# Fitting a minibinder to the helices of Med11

A phenylalanine, large and aromatic among smaller helical neighbours, marks the binding site on Mediator of RNA polymerase II transcription subunit 11 (Med11) from Lipomyces. The binder designed against it has 92 residues and three helices. All structures and outcomes here come from computational prediction, and none has been tested experimentally.

Target sequence: MSDADKIKEAFNSVLVATAQLARNLQESASPNVYPPVLGEARVALDKSLKSFHTALDMTEITLKQARDTLQRDLNKLQKSKQQNSSAQPQPFTIDIE

Starting binder: SARDMRKIAEGLRALAREGDRTLRDLERLKREGGDAIGDEVDDAIRVLRSNRRNIHVFVDLLIAVAEAQESGDEAAEAEAFRKIADVVDALQ

A model of the two together, with the target as the first chain:
């Protein structure tokens, strides 16, 4: 699975979790909710809140991993494109040739 | 509550800032590396741009929900939730 695919999947998961969380917050605040449905709404709210935070955390990790991978690819490309003057990796810095 | 909707929007804004940092780095890489960078960078840029647009749409809709809740406008609240559902469906 490519880094782009991982990023897309992670972001879509966050957006889906966001929509469910917002809906569950609305339902748990409704004055017309029958008491047994209110208990189910509280359980769904708790699940959706956890899912939202988990999805945010996983997406941050995915972004960091993607940046690291692409930085390594840049370093390899920069070394092969121009004479390597040092062993230092440089984040997103390319000497103009 | 409106407060809760605004807190969710803040979480999405923070995610957007992380994505923007990555996107800016990739755009610089593509500009400076040209064709040698390859298609994976192009795909990641396309995905991050789409993510940025989607997050901002969601943030605007969550703020619209919050404003409707604060004013007691149930029709506006229902419309904003309907739009959120539409955007989620488009993501498949």
């Amino acid at each position: 699975m490519s880094d782009a695919d991982k990023i897309k999947e992670a972001f879509n998961s966050v957006l889906v979790a966001t929509a469910q969380l917002a809906r569950n917050l609305q339902e748990s605040a409704s004055p017309n909710v029958y008491p047994p449905v209110l208990g189910e709404a509280r359980v769904a709210l708790d699940k959706s809140l956890k899912s939202f935070h988990t999805a945010l955390d996983m997406t941050e990790i995915t972004l960091k991993q993607a940046r690291d991978t692409l930085q390594r690819d840049l370093n390899k490309l920069q070394k092969s494109k121009q004479q390597n003057s040092s062993a230092q990796p440089q984040p997103f810095t390319i000497d103009i040739e | 509550s409106a407060r809760d909707m605004r807190k969710i929007a803040e979480g999405l804004r923070a995610l957007a800032r992380e994505g923007d940092r990555t996107l800016r780095d990739l755009e610089r890489l593509k500009r400076e590396g040209g064709d040698a960078i390859g298609d994976e960078v192009d795909d990641a840029i396309r995905v991050l741009r789409s993510n940025r647009r989607n997050i901002h749409v969601f943030v605007d809709l969550l703020i619209a929900v919050a404003e409707a809740q604060e004013s007691g406008d149930e029709a506006a609240e229902a419309e904003a939730f309907r739009k959120i559902a539409d955007v989620v469906d488009a993501l498949q």

That phenylalanine is the target's F11, and at the start the binder's L15, N51 and I55 gather around it. Binder helices 1 and 2 cover much of the target stretch from A4 to L25, while helix 3 runs alongside from N12 to Q26.

In each round, a script makes substitutions in the best design so far, and the variant is compared with that design. Substitutions always refer to the binder. Because they arrive in groups, the contribution of any one can only be inferred.

## Round 1: R28S/A36Q/F58I/F81L

The binder's R28 and A36 have no consistent target partner. F58, in helix 2, lies against the target's L15, T18 and A19, and F81, in helix 3, covers the target's A22, R23 and Q26.

The set is predicted to be deleterious, and the variant cannot be placed reliably on the target. Replacing both rings with smaller aliphatic side chains may leave these patches poorly covered.

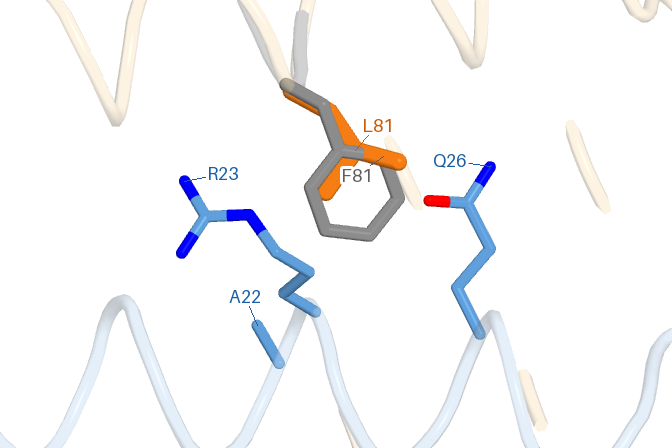
F81L, overlaid on the earlier pose by target A22, R23 and Q26, with the old side chain gray, the new one orange and target residues blue. The close-ups each come from a single predicted structure, whose polar contacts are dashed; some don't hold up in repeat predictions, and the text doesn't count them.

## Round 2: L62E/L91W

L62 of the binder just grazes the target's A22, while L91, near the end of helix 3, rests on the target's N12 and L15.

The modelled interface deteriorates. E62 finds no lasting partner, and W91 keeps only target L15. The binder shifts, gaining contacts with target F52, E60 and K64 but losing some with A19 and A22. Either the bulky indole or the new charge could be displacing it.

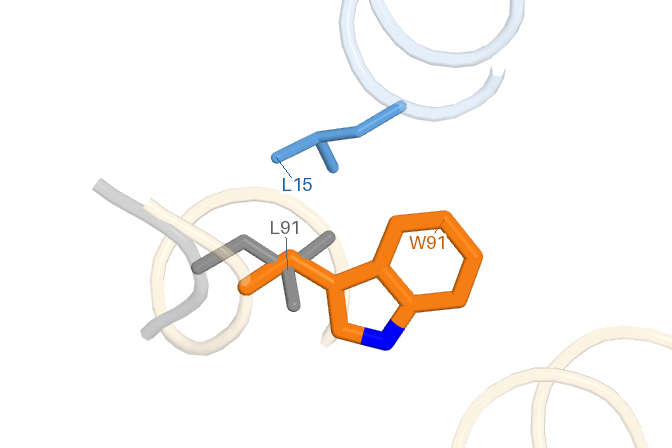
L91W beside target L15, with the old binder superimposed on the new pose.

## Round 3: G19L/L91I

Glycine 19, in binder helix 1, makes no regular target contact, and L91 again starts against the target's N12 and L15.

This pair comes out behind in the prediction. L19 reaches target L63, but I91 holds only target L15. An added hydrophobic contact is evidently not enough, and the branched isoleucine may fit less well than leucine.

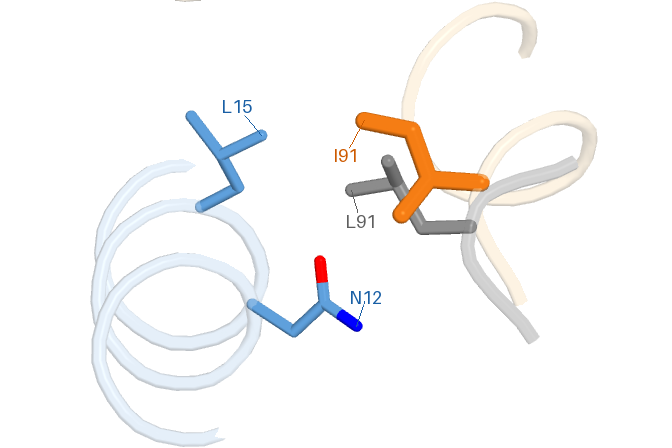
L91I with target N12 and L15.

## Round 4: G33W/F81D

The binder's G33 sits in a loop without a steady target contact. F81 spans the target's A22, R23 and Q26.

The predicted effect is strongly negative, with no dependable pose. Aspartate offers little of the ring's nonpolar surface, even if its charge looks suited to target R23. Tryptophan may also strain a loop that relies on glycine's flexibility.

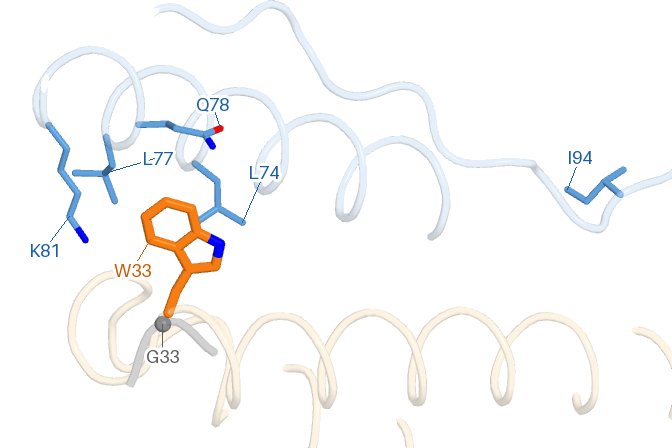
G33W near target L74, L77, Q78, K81 and I94.

## Round 5: T22Y/R28F/E32W/I84Y

T22, R28 and E32, all in binder helix 1, lack regular contacts. I84, in helix 3, sits on the target's A19.

The variant falls far behind in the prediction, and its placement is uncertain. Four new aromatic rings are a lot to accommodate. Tyrosine may crowd the spot over A19, though nothing singles it out.

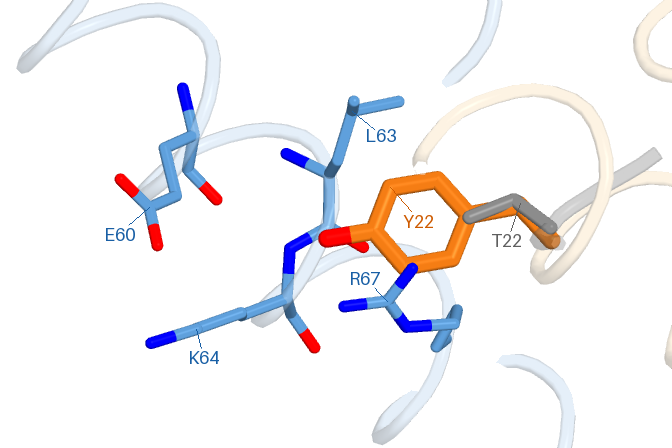
T22Y, overlaid on the earlier pose near target E60, L63, K64 and R67.

## Round 6: N51L/F81E

The binder's N51, in helix 2, leans on the target's F11, and F81 lies across the target's A22, R23 and Q26.

Together these are predicted to be highly deleterious, and no trustworthy pose emerges. As in round 4, an acid replaces the ring at 81, which makes that change a suspect. Leucine may also fit against F11 less well than its hydrophobicity suggests.

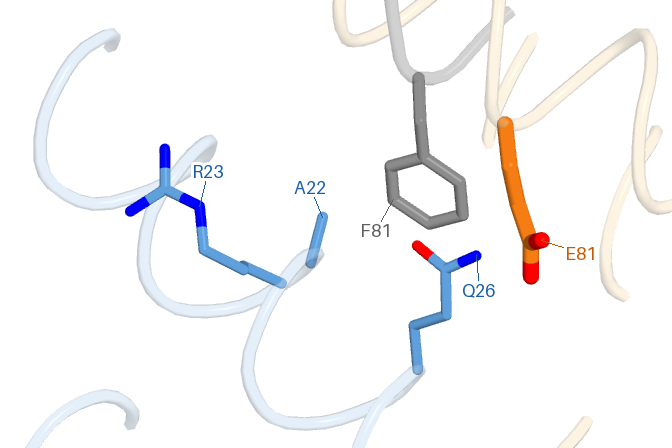
F81E with target A22, R23 and Q26.

## Round 7: V88W/L91N

Both positions are in binder helix 3, where V88 touches the target's V16 and L91 meets the target's N12 and L15.

The pair is predicted to be neutral and is not kept. W88 spreads over target V16, A19 and R23, while N91 only brushes its old partners. Elsewhere, binder D25 gains a salt bridge to target R67, and binder M5 leaves target A22. Gains and losses plausibly cancel.

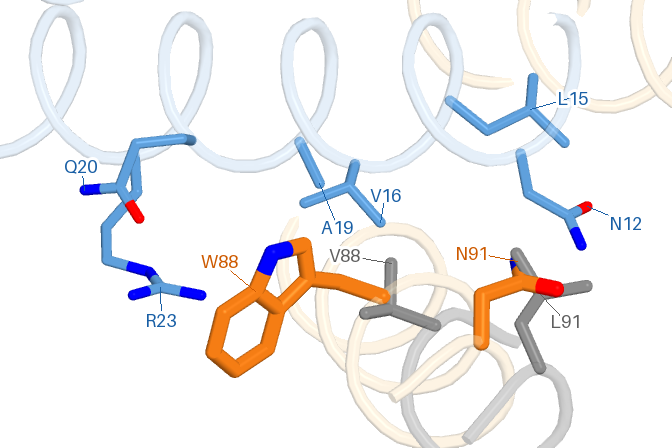
V88W and L91N with target N12, L15, V16, A19, Q20 and R23.

## Round 8: V47A/F58H

In binder helix 2, V47 nestles among the target's A4, I7 and K8, and F58 covers the target's L15, T18 and A19.

The predicted effect is negative, and the binder's position becomes unclear. Alanine is shorter than valine and histidine more polar than phenylalanine, so both probably reduce nonpolar packing along this helix.

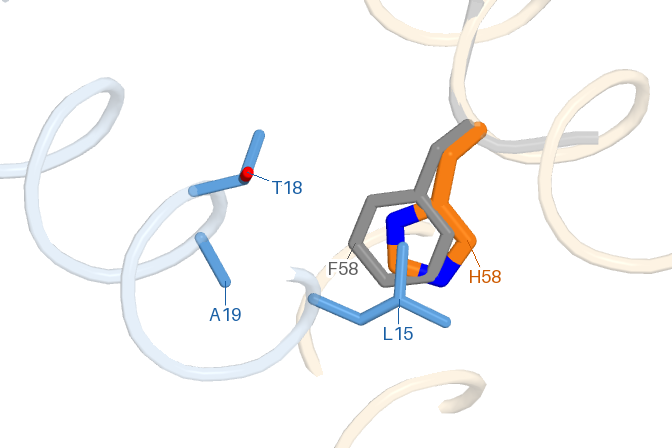
F58H, overlaid on the earlier pose by target L15, T18 and A19.

## Round 9: G11R/E40Y/V47N/F81Y

The binder's G11 has no regular partner. E40 hydrogen bonds to the backbone of target D3, but also lies near its negative charge. V47 contacts target A4, I7 and K8, and F81 contacts target A22, R23 and Q26.

The variant comes out level in the prediction and is set aside. R11 hydrogen bonds to target H53 and touches L56, and Y40 reaches target L70. N47 and Y81 hydrogen bond to the target backbone at A4 and A22, respectively, but give up I7 and R23. New polar contacts seem to offset lost packing, and the ring retained at 81 may help preserve the pose.

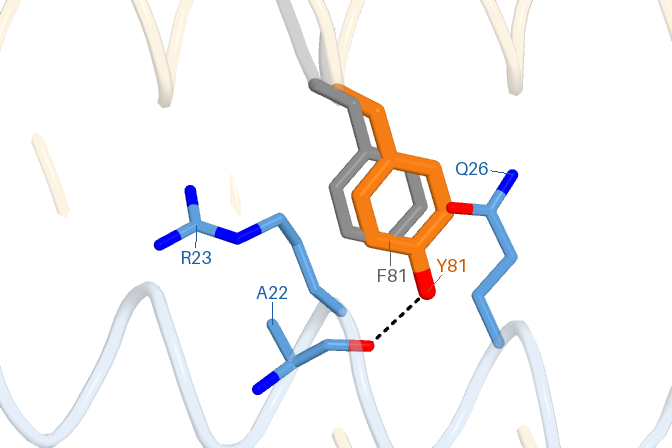
F81Y with target A22, R23 and Q26.

## Round 10: N51F/L62K

Binder N51 rests against the target's F11, and L62 is at the fringe of the target's A22.

The modelled interface deteriorates sharply, leaving no reliable pose. Ring stacking on F11 sounds attractive, but both hydrophobic replacements of N51 now belong to strongly disfavored variants. Likewise, both charged replacements of L62 accompany setbacks, so that leucine might support the binder's own fold.

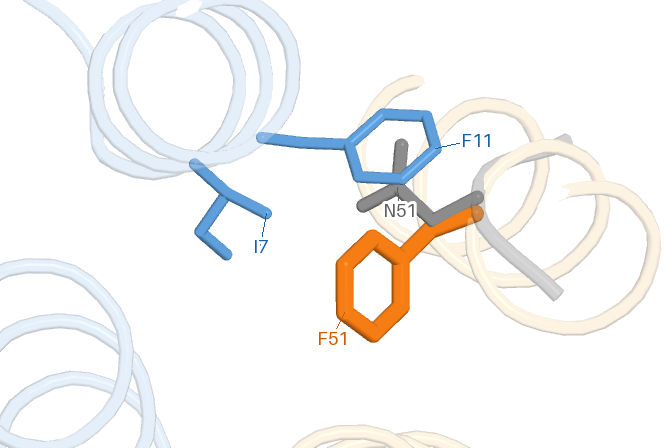
N51F with target I7 and F11.

## Round 11: E77I/I84T

In binder helix 3, E77 lies against the target's Q26 and hydrogen bonds to it, while I84 covers the target's A19.

These substitutions are predicted to be deleterious, and the pose is left in doubt. Isoleucine cannot make glutamate's hydrogen bond, and threonine offers A19 less nonpolar surface. Either could loosen this helix's hold.

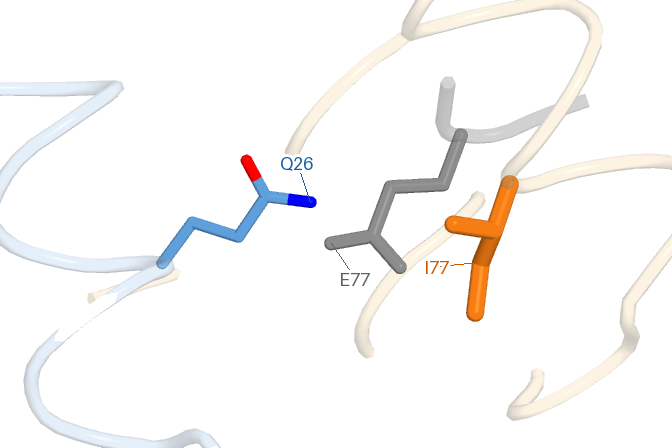
E77I, overlaid on the earlier pose beside target Q26.

## Round 12: T22Q/E40P

Binder T22 has no steady contact. E40, early in helix 2, hydrogen bonds to the backbone of target D3, close to that residue's like charge.

The modelled interface improves, and this becomes the best design so far. Q22 reaches target L63, and P40 lightly touches target L70. Binder D25 forms a salt bridge with target R67, while binder L29 and I37 meet target Q71 and L74. Relief of charge repulsion may contribute, but E40Y also removed the acid in a neutral round. Proline's rigidity or glutamine's reach may therefore matter too.

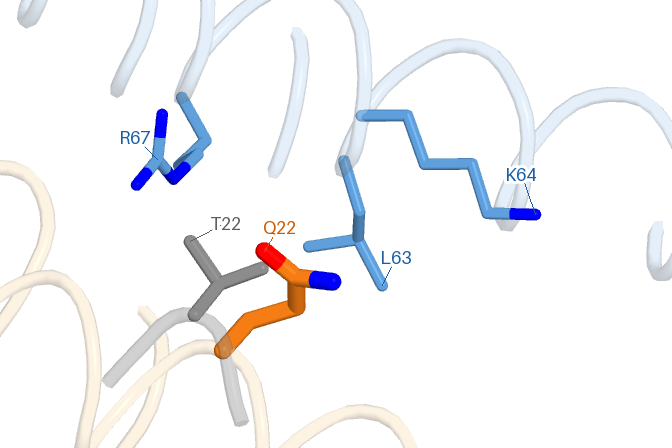
T22Q with target L63, K64 and R67.

## Round 13: E32T/A44S

The binder's E32 skims the target's L74 and Q78, and A44, in helix 2, skims the target's A4, I7 and L70.

The variant comes out behind in the prediction. T32 has no lasting contact, and S44 sits loosely by target D3, A4 and I7. Binder D25 loses its salt bridge to target R67, and binder V41 leaves target L70. A hydroxyl may suit this largely nonpolar spot poorly.

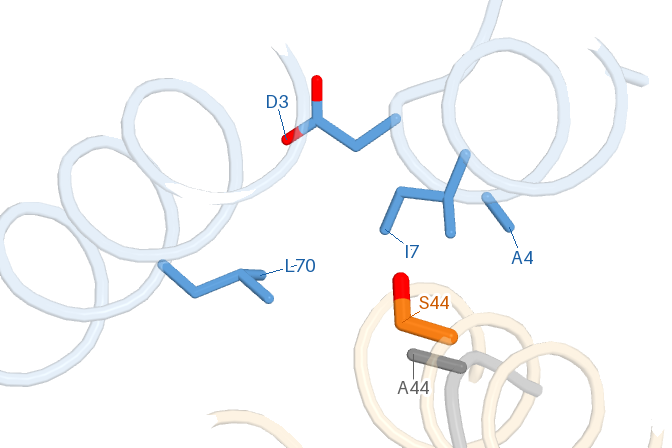
A44S with target D3, A4, I7 and L70.

## Round 14: I8L/Q22T/D25N/F58M

In binder helix 1, I8 touches target L21 and F52, Q22 touches target L63, and D25 pairs with target R67. F58 lies on target L15 and T18. Q22T restores the original threonine.

The set is predicted to be beneficial and is carried forward. The binder shifts, bringing L8 onto target T18 and A22, while M58 keeps target L15. T22 meets target L56, and both T22 and N25 hydrogen bond to target E60. Binder L15 trades target L56 and T59 for L49 and F52, and binder E18 reaches target H53.

Neutral asparagine probably allows an approach to E60 that aspartate would resist. Flexible methionine may adapt at 58 better than isoleucine or histidine, though those were tried in a different background.

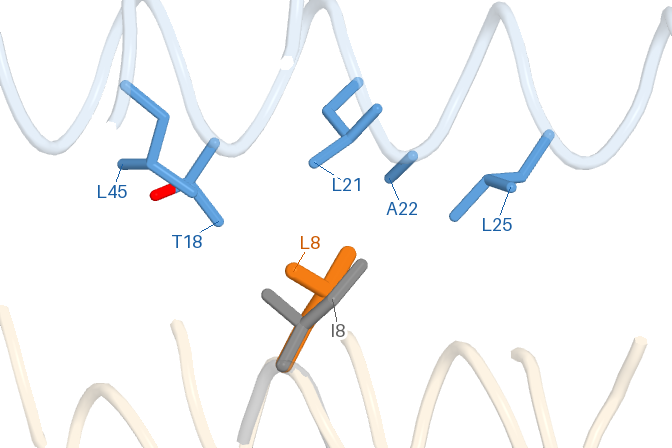
I8L with target T18, L21, A22, L25 and L45, the old binder superimposed on the new pose.

## Round 15: L8K/L15P/N25G/V88T

Binder L8 sits on target T18 and A22, and binder L15 among target V14, L49 and F52. N25 hydrogen bonds to target E60, and V88 touches target V16.

The predicted effect is severely negative, and the binder has no well-defined placement. Proline and glycine both tend to destabilize a helix, and lysine brings charge to a nonpolar contact. Damage to helix 1 is a likely explanation.

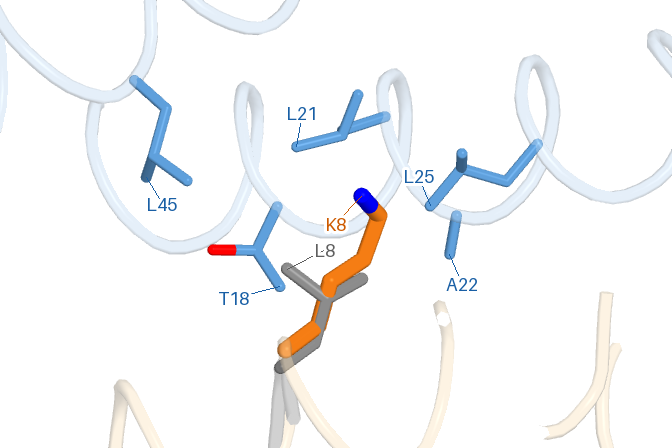
L8K, overlaid on the earlier pose near target T18, L21, A22, L25 and L45.

## Round 16: G19A/A44I

The binder's G19 just brushes the target's L56, and A44 makes only glancing contact with the target's A4 and T59.

The modelled interface deteriorates markedly. A19 still hardly touches target L56, whereas I44 presses on target D3, A4 and T59. Binder E18 loses target H53. Isoleucine might wedge the partners apart, but the contacts do not explain so large a decline.

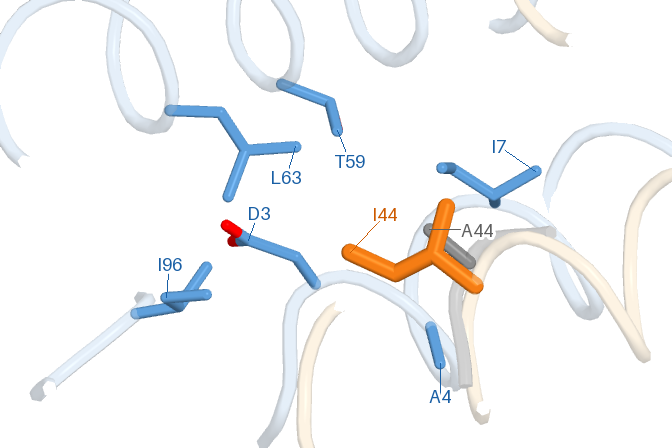
A44I with target D3, A4, I7, T59, L63 and I96.

## Round 17: L29A/A36L

Binder L29 lies across the target's L63, K64 and R67, and A36, in the following loop, grazes the target's L70.

The predicted effect is negligible, so the best design so far stands. A29 retains only target L63, while L36 settles onto target L70. Moving a leucine along this edge appears to exchange one contact patch for another.

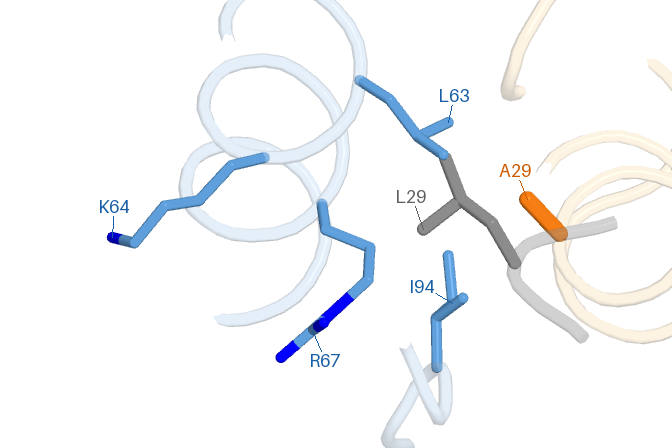
L29A with target L63, K64, R67 and I94.

## Round 18: D4E/G19N

D4, near the start of binder helix 1, rests on the target's L25, and G19 is only just in touch with the target's L56.

The pair comes out ahead in the prediction and is kept. E4 still lies on target L25 and now forms a salt bridge with target R42, probably thanks to its extra methylene. N19 meets target F52. Binder L26 and L48 gain target E60 and I7, respectively, while binder L15 leaves target L49. Leucine and alanine at 19 appeared in disfavored variants, so filling space alone seems an insufficient explanation.

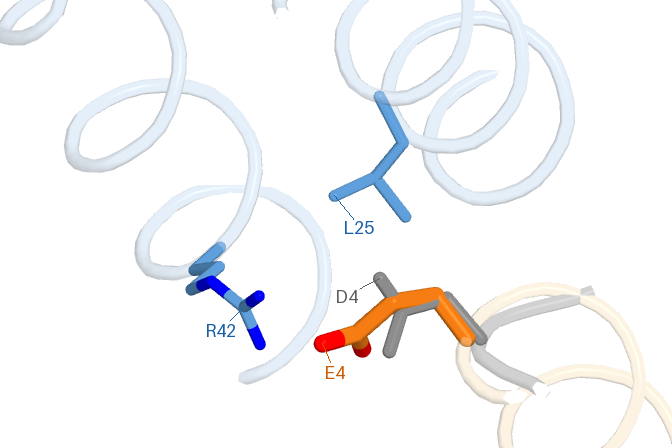
D4E with target L25 and R42.

## Round 19: E4N/L8M/L12G/F81D

Binder E4 touches target L25 and pairs with R42. L8 covers target T18, L21 and A22, and L12 covers target L15 and T18. F81 still spans target A22, R23 and Q26.

The set is predicted to be strongly deleterious. M8 preserves leucine's contacts, but N4 loses the salt bridge and G12 has no steady partner. D81 retains only target Q26, with a hydrogen bond. Binder M58 and I84 pick up contacts, apparently too little to make up for the lost packing and charge pairing.

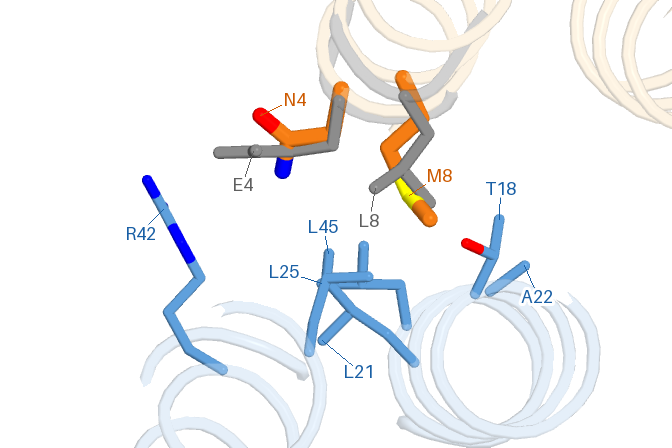
L8M and E4N with target T18, L21, A22, L25, R42 and L45.

## What this target wants from a binder

The best design overall comes from round 18 and differs from the start by D4E/I8L/G19N/D25N/E40P/F58M. It comes out far ahead of the start in the prediction, with a confidently modelled interface.

Final binder: SAREMRKLAEGLRALARENDRTLRNLERLKREGGDAIGDPVDDAIRVLRSNRRNIHVMVDLLIAVAEAQESGDEAAEAEAFRKIADVVDALQ

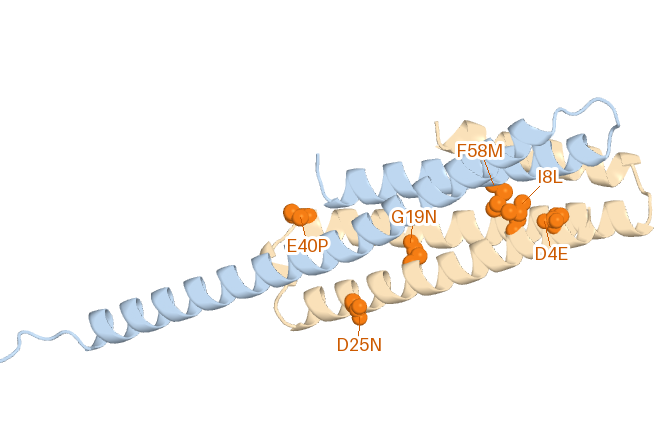
The final complex, with the target pale blue, the binder pale orange and side chains that differ from the start as orange spheres.

The predictions favor an intact helix 1 with a nonpolar face. The binder's L8 and L12 cover the target between L15 and A22, and binder L15 meets target F11, V14 and F52. Polar side chains complete this helix: glutamate at 4 for target R42, asparagine at 19 beside target F52, and neutral hydrogen bond donors at 22 and 25 for target E60. Binder L26, L29, I37 and V41 surround target L63.

In helix 2, the favored design has proline at 40, a small alanine at 44, valine at 47 near target I7, and methionine at 58 against target L15. Binder N51, N54 and I55 lie against target F11. In helix 3, the predictions favor an aromatic ring at 81 over target A22 to Q26, with nonpolar residues at 84, 88 and 91 along target A19, V16 and L15.

They argue against acids at binder position 81, leucine or phenylalanine at 51, charge at 62, side chains larger than alanine at 44, and new prolines or glycines in the contact face of helix 1. Each of these patterns comes from grouped substitutions, so each remains an inference to test on its own.